The binder covers a patch of helices and neighbouring loops on a response regulator from Lactobacillales, shown here as what may be a single domain of the protein. The patch mixes hydrophobic side chains with acidic and basic ones, and the binder, a 67-residue minibinder, meets it mainly with β-strands. Nothing has been tested in the lab: all structures and changes in binding come from computation.

Target sequence: MVNVLFVEDEVNKSREIREFLKETFKNIVLYEEKSFQGAINKIREVKFSFILLDMSLPLSDDGSDFETFAGIDILEELVRLEVKSKVIVITAFDILADKNTNTSVMLNDLDKEMMRDYKEIYLGAIHYNIASVSWKEQLSNKIKDIMKEINFENING

Starting binder sequence: MSEAYIRVRRKKNGYRVIVLSRDDVDFFLVSEDFFREHKDVLESGRGPEEVVRELKREARRNGQIVR

Folding the sequences together gives this model.
């Protein structure tokens, strides 16, 4: 069984991705968190093979302190803790805007930055569009690659 | 000796300070004056647990927003 953390605060997206994972992969144990605080606490408690990560998250479960780039803070903490969990970003936004700084960034540009800065753990970003099923194939392919690496490690280990 | 770690994000009316200690994850919205007063610790991004715990207490006493 493979431990997976899914960090997402939006109920409909969370349900759809959970159902897809359970239908497609029978050998995962899915842990879910909806905030930065919840995610960090779980990462300290459980070793995960991979993490499905939304970029914009509330800081706590009460939902009152939203951070546009909380996902980057999670990546930074994984690096600091030397945690080798693989990370896939899955977000509904192709443009992420921070009202506090009046800045915005295209997901493609952010993806390039994360590939550069977190290359040992970061596997890429998927644009979740509810009107399309392309995210399912993209997510499935990335998870299958992780599973192959786990199987090779267990055989050779 | 345990260390706590600090992440700082600029906000329009101050700074969001995220504190990652061994057992806790805390966050505050602090004023420009508070940031300037504690700049060495906040910019270094880490400190001994006891030093950072005192920083958290000072943030709460000075009326900063704590969540």
């Amino acid at each position: 069984m493979v431990n997976v953390l899914f960090v997402e605060d939006e109920v409909n997206k969370s349900r759809e991705i959970r159902e897809f994972l359970k239908e497609t992969f029978k050998n995962i144990v899915l842990y879910e968190e909806k905030s930065f605080q919840g995610a960090i606490n779980k990462i300290r408690e459980v070793k995960f093979s991979f993490i499905l990560l939304d970029m914009s998250l509330p800081l706590s479960d009460d939902g009152s302190d939203f951070e546009t780039f909380a996902g980057i803070d999670i990546l930074e903490e994984l690096v600091r803790l030397e945690v080798k969990s693989k990370v896939i970003v899955i977000t509904a936004f192709d443009i992420l805007a921070d009202k506090n700084t009046n800045t915005s960034v295209m997901l493609n540009d952010l993806d390039k930055e994360m590939m550069r800065d977190y290359k040992e753990i970061y596997l890429g970003a998927i644009h979740y569009n509810i009107a399309s099923v392309s995210w399912k194939e993209q997510l499935s392919n990335k998870i299958k690659d992780i599973m192959k690496e786990i199987n090779f490690e267990n055989i050779n280990g | 000796m345990s260390e706590a770690y600090i992440r700082v994000r600029r906000k329009k009316n101050g700074y969001r300070v995220i504190v990652l200690s061994r057992d806790d994850v805390d966050f505050f919205l602090v004023s420009e004056d508070f940031f300037r007063e504690h700049k060495d610790v906040l910019e270094s991004g880490r400190g001994p647990e006891e030093v950072v715990r005192e920083l958290k207490r000072e943030a709460r006493r000075n009326g900063q927003i704590v969540r």

At the start, the binder's first strand presents Tyr5, Arg7, Arg9 and Lys11 to the target's Arg80, Glu77, Asp73 and Glu67, respectively. Its second and third strands lie over the target's Phe36, Ile40 and Leu59. Every trial makes one or more edits to the binder and is compared with the baseline, the best design up to that point.

What does Ile18Tyr do in the binder's second strand?

Prediction: The variant is predicted to bind worse, and the baseline stays. Ile18 rests against the target's Phe36, whereas the tyrosine variant cannot be placed on the target with confidence. A large ring with a polar tip may fit this hydrophobic spot poorly.

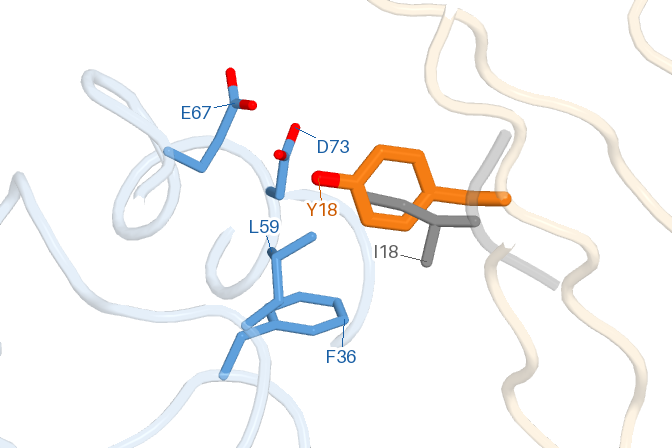
Ile18Tyr near the target's Phe36 and Leu59, with the old side chain gray, the new one orange and target residues blue. The close-ups each come from a single predicted structure, whose polar contacts are dashed; the text follows the consensus of the predictions, so the two can differ.

How does the first strand respond to Arg7Gln?

Prediction: Predicted binding is reduced, so the edit is dropped. Arg7 forms a salt bridge with the target's Glu77 but also lies near the like charge of its Arg80. Neutral glutamine would remove attraction and repulsion together, and no reliable binding mode emerges, which suggests that the attraction is worth keeping.

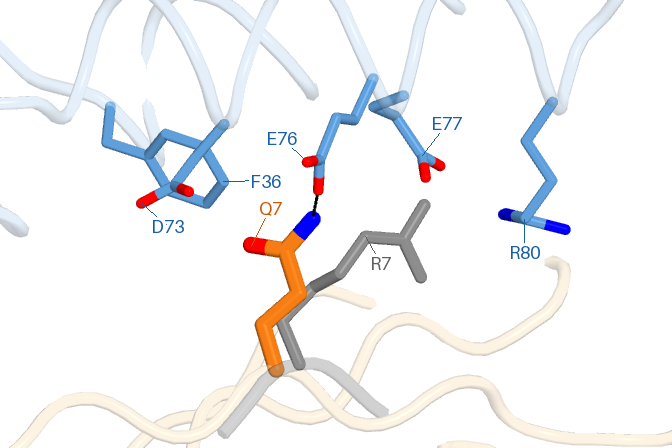
Arg7Gln with the target's Asp73, Glu76, Glu77 and Arg80.

What happens with Arg9Asn, further along that strand?

Prediction: Predicted binding is essentially unchanged, and Arg9 stays. Its salt bridge to the target's Asp73 gives way to a hydrogen bond and close contact between asparagine and the target's Glu67. The new polar contact seems to make up for the old one.

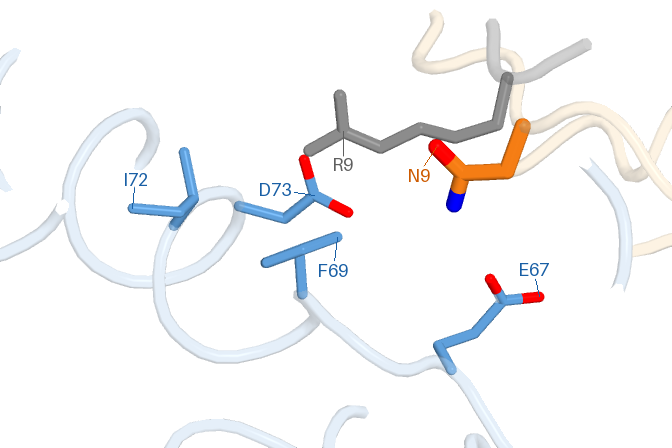
Arg9Asn beside the target's Glu67 and Asp73.

Back at position 7, what is the effect of Arg7Lys?

Prediction: Predicted affinity increases, and Lys7 enters the baseline. Where arginine paired with the target's Glu77, lysine lies against Asp73 and forms a salt bridge with Glu76, and the unfavorable approach to Arg80 is gone. Taken with the glutamine result, this suggests that the site wants a positive charge held away from the target's own arginine.

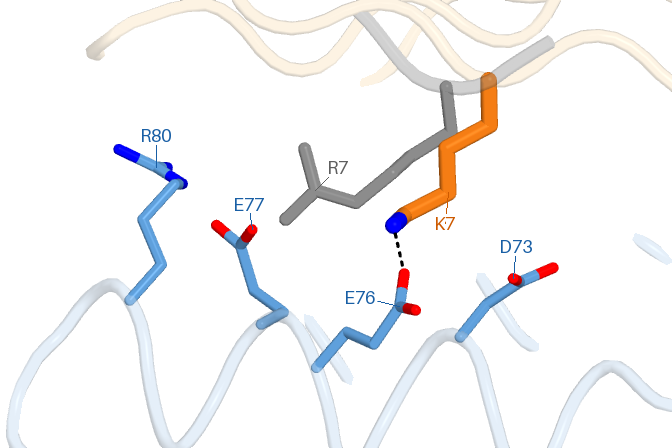
Arg7Lys among the target's Asp73, Glu76, Glu77 and Arg80.

What comes of pairing Arg16Ile, in the second strand, with Arg22Glu, in a loop?

Prediction: The pair is predicted to be advantageous, and both edits are kept. Ile16 touches the target's Leu59 and Asp65 as arginine did, but without the salt bridge to Asp65. Position 22 only grazes the target's Arg44 before and after. Isoleucine suits a strand, and glutamate removes a positive charge near Arg44, so either edit could be responsible.

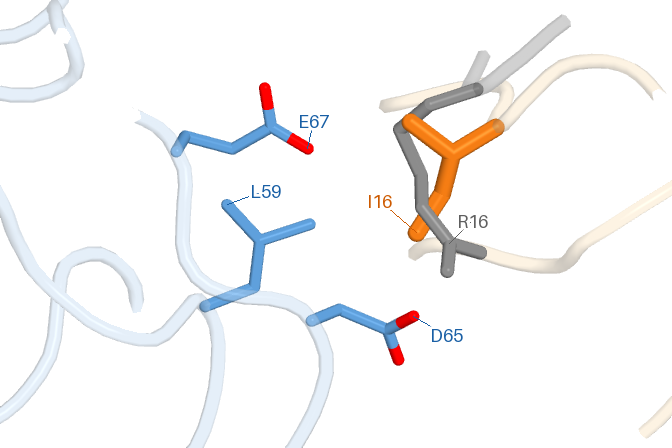
Arg16Ile with the target's Leu59, Asp65 and Glu67.

How does the same loop take Glu22Pro?

Prediction: This design is predicted to bind better and becomes the baseline. Proline, like glutamate, only brushes the target's Arg44, and the binder's Ile16 loses touch with the target's Leu59. The contacts do not explain the gain; proline may stiffen the loop in a useful shape.

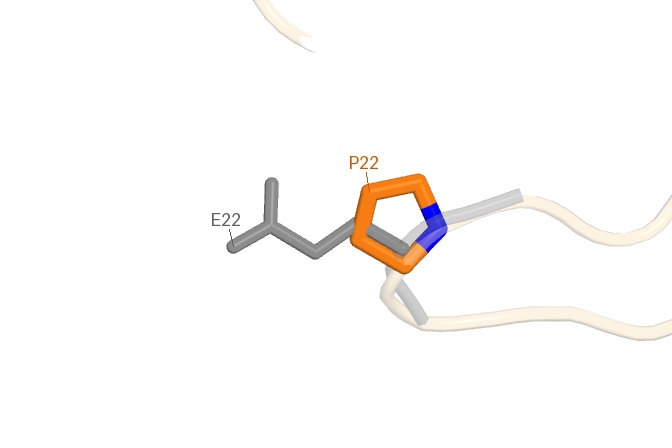
Glu22Pro, with no target residue near enough to be drawn.

What follows from Lys7Arg, Lys11Arg, Ile16Lys and Leu20Asp together?

Prediction: Predicted affinity decreases sharply, and none is kept. The model finds no dependable arrangement for the complex. In the baseline, Leu20 sits against the target's Phe36 and Glu77, so aspartate would bring a charge to an aromatic ring and an acid to another acid. That is a plausible cause, but the set also undoes the favorable Lys7 edit and changes side chains facing the target's Asp65 and Glu67.

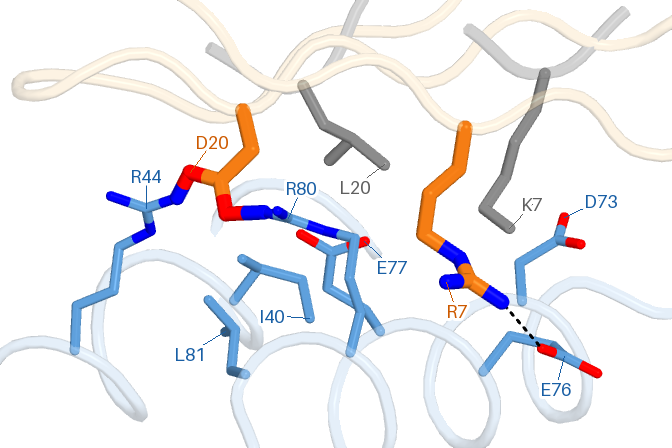
Leu20Asp and Lys7Arg, with target residues including Ile40, Glu76, Glu77 and Arg80.

What does Phe27Ile do in the third strand?

Prediction: It is predicted to destabilize the complex greatly and is discarded. Phe27 spans the target's Gln37, Leu59, Ser60 and Asp65, while isoleucine reaches only Gln37 and Leu59. The binder's Lys11 and Lys12 also lose hydrogen bonds to the target's Phe66 and Asn100. New contacts, from Lys7 to the target's Asp73 and Ile18 to its Phe36, do not compensate. The broad ring seems to help seat the binder against the target's loops.

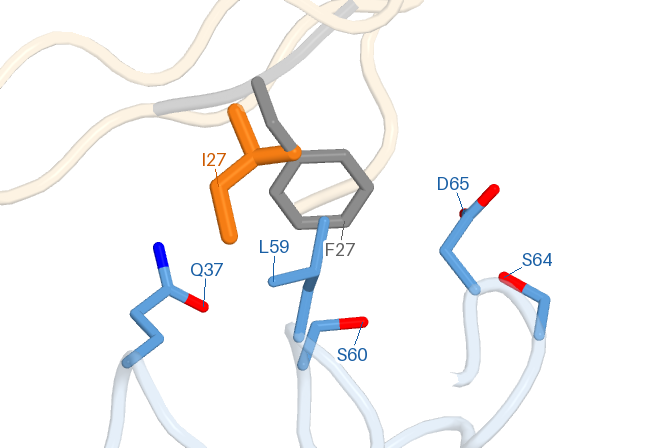
Phe27Ile with the target's Gln37, Leu59, Ser60 and Asp65.

And Val25Glu, on the same strand?

Prediction: The variant is predicted to bind far worse, leaving the baseline as it is. Val25 nestles among the target's Phe36, Gln37 and Ile40, and its backbone hydrogen-bonds to Gln37. With glutamate, the binder's placement becomes uncertain, probably because burying a charge in this largely hydrophobic patch is costly.

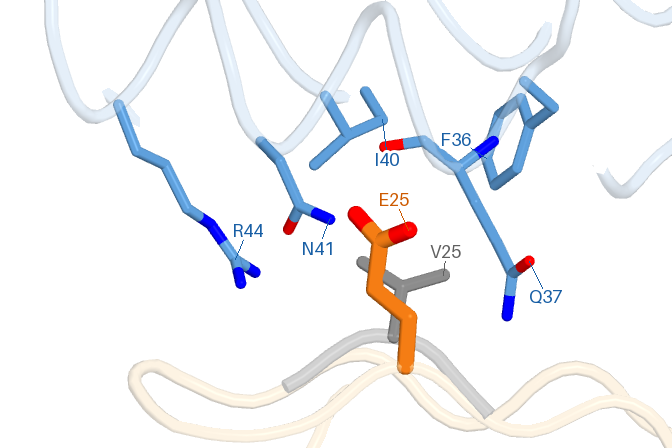
Val25Glu laid onto the baseline's pose, with the target's Phe36, Gln37 and Ile40.

What is the effect of Gly47Ala in the fourth strand?

Prediction: Predicted binding is greatly reduced, and glycine stays. Neither residue makes steady contact with the target. Yet the target's Asp65 loses its contact with the binder's Phe27 and its salt bridge with the binder's Arg67, although Ile16 regains the target's Leu59. The added methyl group may disturb the binder's fold and shift the interface indirectly.

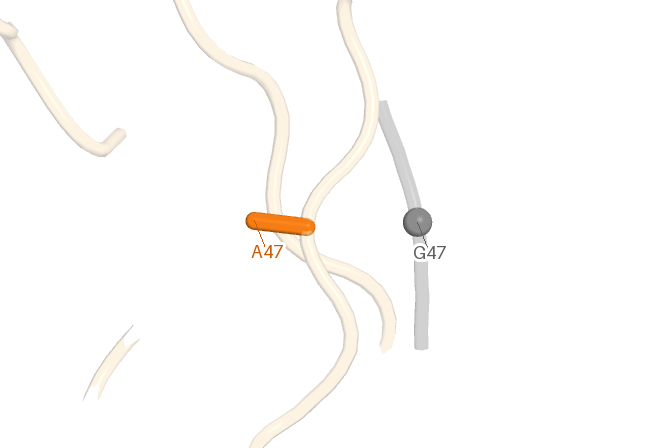
Gly47Ala, with no target residue within drawing range.

How does the binder fare with Lys11Leu and Ile16Tyr?

Prediction: The pair is predicted to be very damaging and is set aside. In the baseline, Lys11 forms a salt bridge with the target's Glu67 and a hydrogen bond to the backbone of its Phe66, while Ile16 touches Asp65. The variant yields no trustworthy complex. Leucine cannot make lysine's polar contacts, and tyrosine may crowd the target's loop, but the effects cannot be separated.

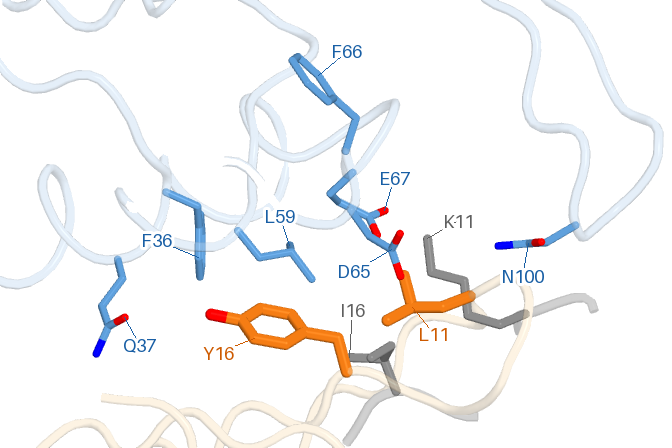
Ile16Tyr and Lys11Leu near the target's Leu59, Asp65, Phe66 and Glu67.

What about Lys11His, Lys12Ser, Ile16Arg and Leu20Phe in combination?

Prediction: Predicted affinity decreases steeply, so the baseline holds. His11 trades lysine's bonds to the target's Phe66 and Glu67 for a hydrogen bond to Asn100, and Ser12 touches Asn100 without the former backbone hydrogen bond. Arg16 forms salt bridges with the target's Asp65 and Glu67, while Phe20 keeps leucine's partners, Phe36 and Glu77. Elsewhere, the binder's Ile18 moves from Leu59 to Phe36, and Phe27 loses Asp65. No one edit can be blamed, but new salt bridges do not guarantee a better prediction.

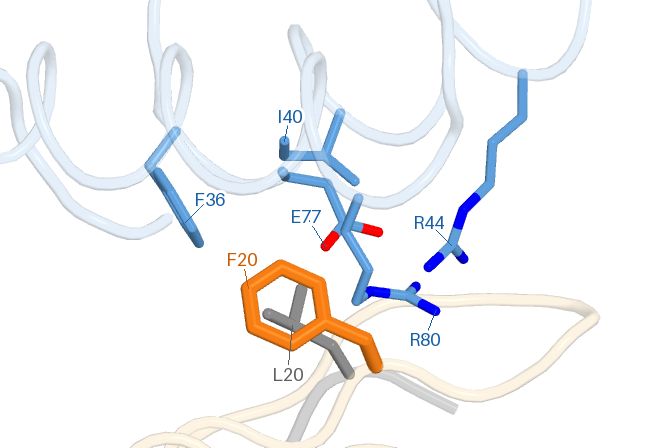
Leu20Phe with the target's Phe36, Ile40 and Glu77.

What happens when Tyr5Phe accompanies Phe27Ile?

Prediction: This variant is predicted to bind much worse and is not carried forward. Phe5 leans on the target's Arg80 just as tyrosine does. Ile27 again misses the target's Ser60 and Asp65, and the hydrogen bonds from the binder's Lys11 and Lys12 again disappear. Since Phe27Ile alone gives a similar result, it is the likely cause.

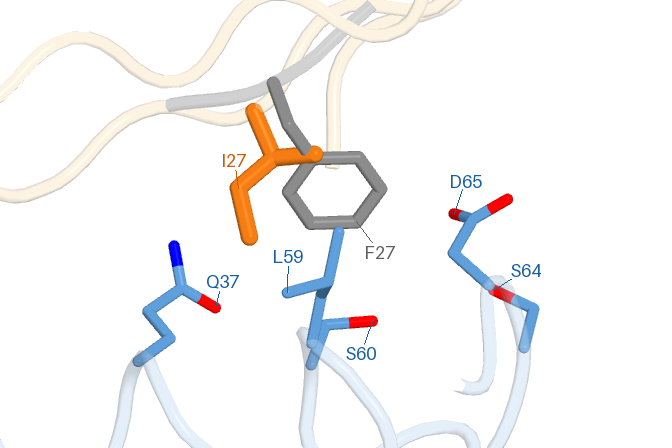
Phe27Ile beside the target's Gln37, Leu59, Ser60 and Asp65.

What do Arg9Glu and Ile18Leu do together?

Prediction: They are predicted to destabilize the complex severely, and neither is kept. In the baseline, Arg9 touches the target's Glu67 and pairs with Asp73, and Ile18 rests on Leu59. The variant's position on the target is left unresolved. Glutamate between acidic residues would be repelled, which could explain why it fares differently from neutral asparagine, though leucine's altered shape may contribute.

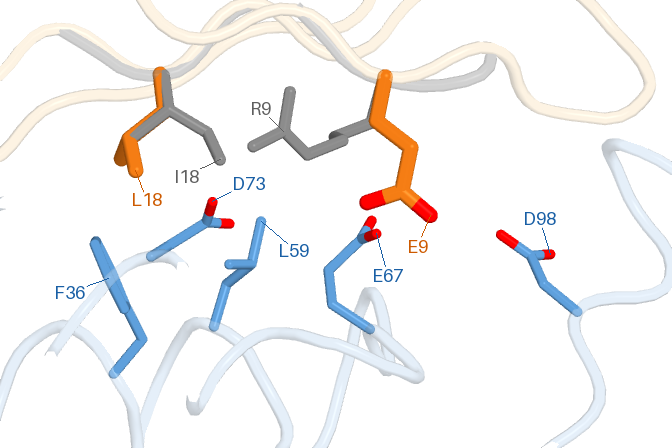
Arg9Glu and Ile18Leu laid onto the baseline's pose, with the target's Phe36, Leu59, Glu67 and Asp73.

What results from Ser2Arg, Arg9Lys, Lys11Arg and Val51Glu?

Prediction: Predicted binding is improved, and all four edits join the baseline. Lys9 keeps arginine's salt bridge to the target's Asp73 and adds one to Glu67. Arg11 preserves lysine's bonds to the target's Glu67 and Phe66 backbone. The binder's Lys7 now also pairs with Asp73, while Lys12 loses its hydrogen bond to Asn100. Position 2, in a loop, and position 51, in a helix, have no lasting target contact before or after. The richer charge network may explain the gain, but no edit is tested alone.

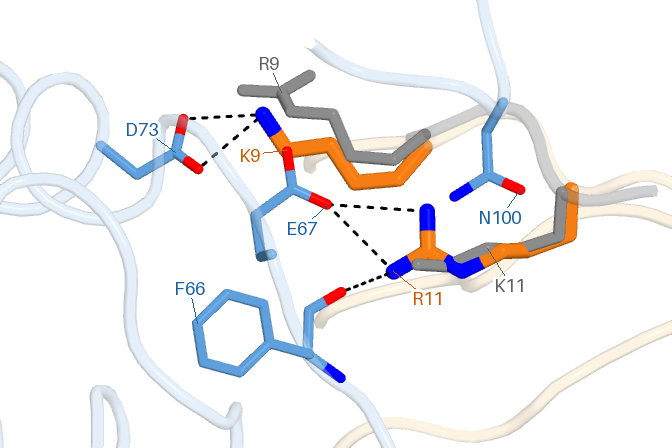
Lys11Arg and Arg9Lys with the target's Phe66, Glu67, Asp73 and Asn100.

How do Ile18Thr and Phe27Leu affect the second and third strands?

Prediction: Predicted binding is sharply reduced, and both are dropped. Thr18 gives up the target's Leu59 and only skims Phe36. Leu27 touches the target's Gln37 and Leu59 but loses Ser60 and Asp65, while the binder's Arg11 picks up a contact with Asn100. The pattern at position 27 echoes isoleucine, suggesting again that the ring's reach matters, although the smaller, more polar threonine may share the blame.

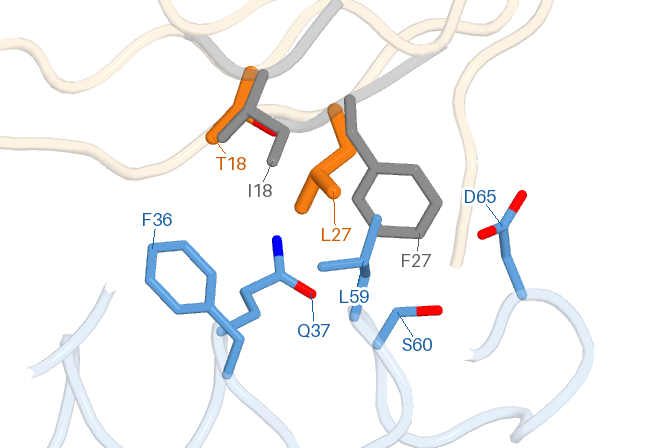
Phe27Leu and Ile18Thr with the target's Phe36, Gln37, Leu59, Ser60 and Asp65.

What is the combined effect of Tyr5Ala, Lys12Leu, Leu20Met and Asp26Glu?

Prediction: The design is predicted to bind worse, so the baseline stands. Ala5 still touches the target's Arg80, and Met20 still meets Phe36 and Glu77. Positions 12 and 26 remain at the fringes of the target's Asn100 and Gln37. The binder's Glu3 and Arg46 gain contacts with Arg80, Glu3 through a salt bridge, but Lys7 loses its bridge to the target's Asp73. That loss or the missing tyrosine ring could matter, though the contacts identify no clear cause.

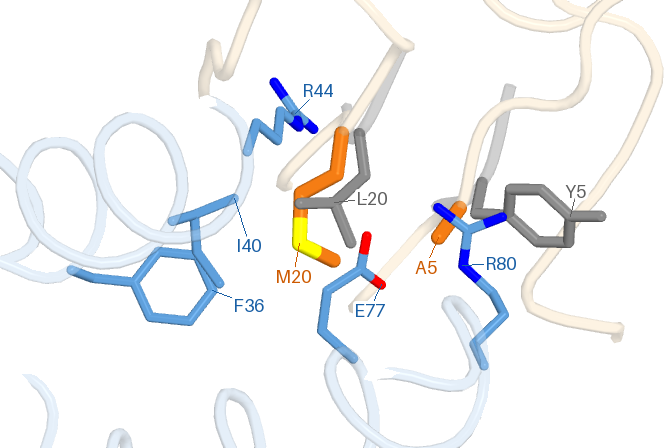
Leu20Met and Tyr5Ala with the target's Phe36, Glu77 and Arg80.

What does Asp24Arg do in the third strand?

Prediction: The edit is predicted to be damaging and is not adopted. The backbone of Asp24 hydrogen-bonds to the target's Arg44, whereas Arg24 hardly reaches that residue. The binder's Phe27 also loses the target's Asp65, while its Arg67 gains a hydrogen bond to the target's Ser64. Although the lost bond to Arg44 involves the backbone, repulsion between the arginine side chains may be what breaks it.

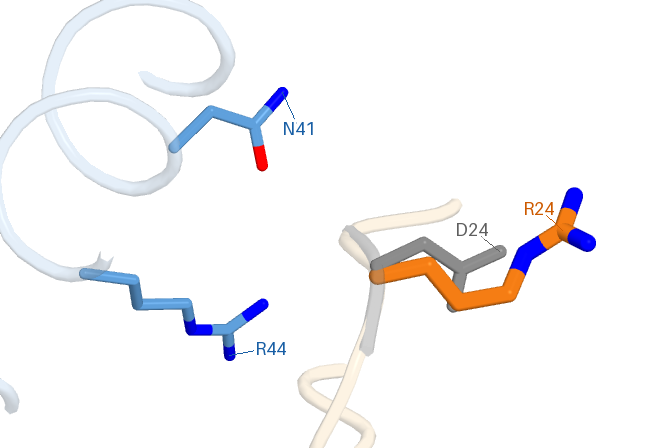
Asp24Arg near the target's Asn41 and Arg44.

What happens with Tyr5Phe, Lys12His, Ile18Pro and Asp23Tyr?

Prediction: Predicted affinity decreases greatly, and the baseline is retained. No convincing docked structure is obtained. In the baseline, Tyr5 and Ile18 lie against the target's Arg80 and Leu59, while the loop residues Lys12 and Asp23 make only glancing contact with Asn100 and Arg44. Proline lacks the backbone NH used in strand pairing, making Ile18Pro a likely but unproven culprit.

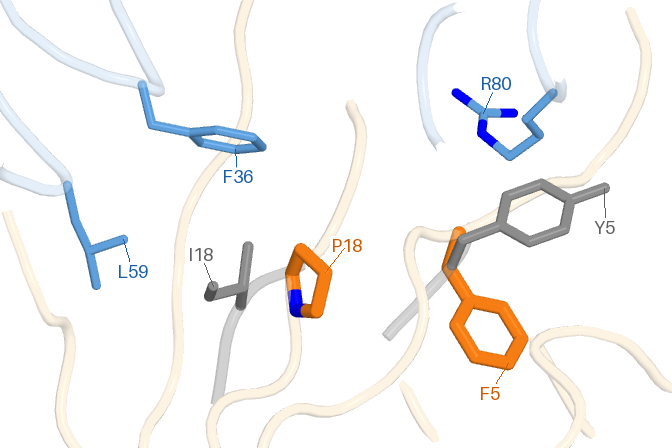
Tyr5Phe and Ile18Pro with the target's Phe36, Leu59 and Arg80.

The best design overall carries Ser2Arg, Arg7Lys, Arg9Lys, Lys11Arg, Arg16Ile, Arg22Pro and Val51Glu. It is predicted to bind far better than the starting design, and its interface is modelled with confidence.

Final binder sequence: MREAYIKVKRRKNGYIVIVLSPDDVDFFLVSEDFFREHKDVLESGRGPEEEVRELKREARRNGQIVR

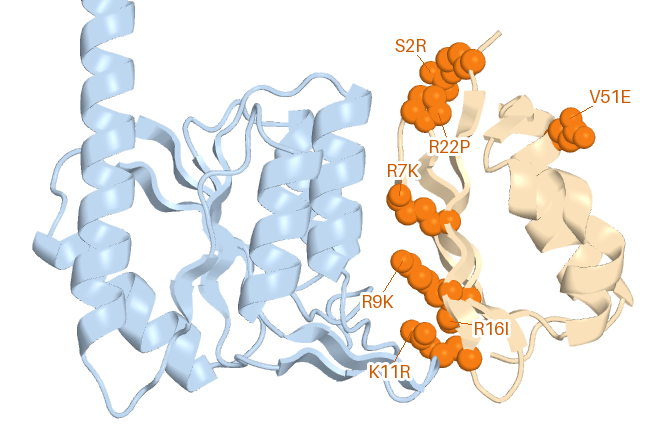
The whole final complex, with the target pale blue, the binder pale orange and side chains that differ from the start as orange spheres.

Against this target, the predictions favor a first strand that offers positive charges to the acidic Glu67, Asp73 and Glu76. Lysine at binder position 7 has the clearest support, reaching the acids while avoiding the target's Arg80. Lys9 and Arg11 extend that network, though their support comes from a combined trial and neutral asparagine is tolerated at position 9 in the starting design.

Beside these charges, the predictions favor hydrophobic cover for the target's Phe36, Ile40 and Leu59. The binder's Val25 and the aromatic ring of Phe27 appear especially important, accompanied by Ile16, Ile18 and Leu20. At the edges, the binder's Tyr5 rests on the target's Arg80, the backbones of Ser21 and Asp24 hydrogen-bond to its Arg44, and the binder's Arg67 pairs with its Asp65. Pro22 and Gly47 are also favored, perhaps for shaping the binder itself.

The predictions argue against glutamine at binder position 7, tyrosine at 18, arginine at 24, glutamate at 25, a smaller aliphatic side chain at 27 and alanine at 47. With less certainty, because the edits come in groups, they also discourage acids at 9 and 20, loss of the basic side chain at 11, and proline within the second strand.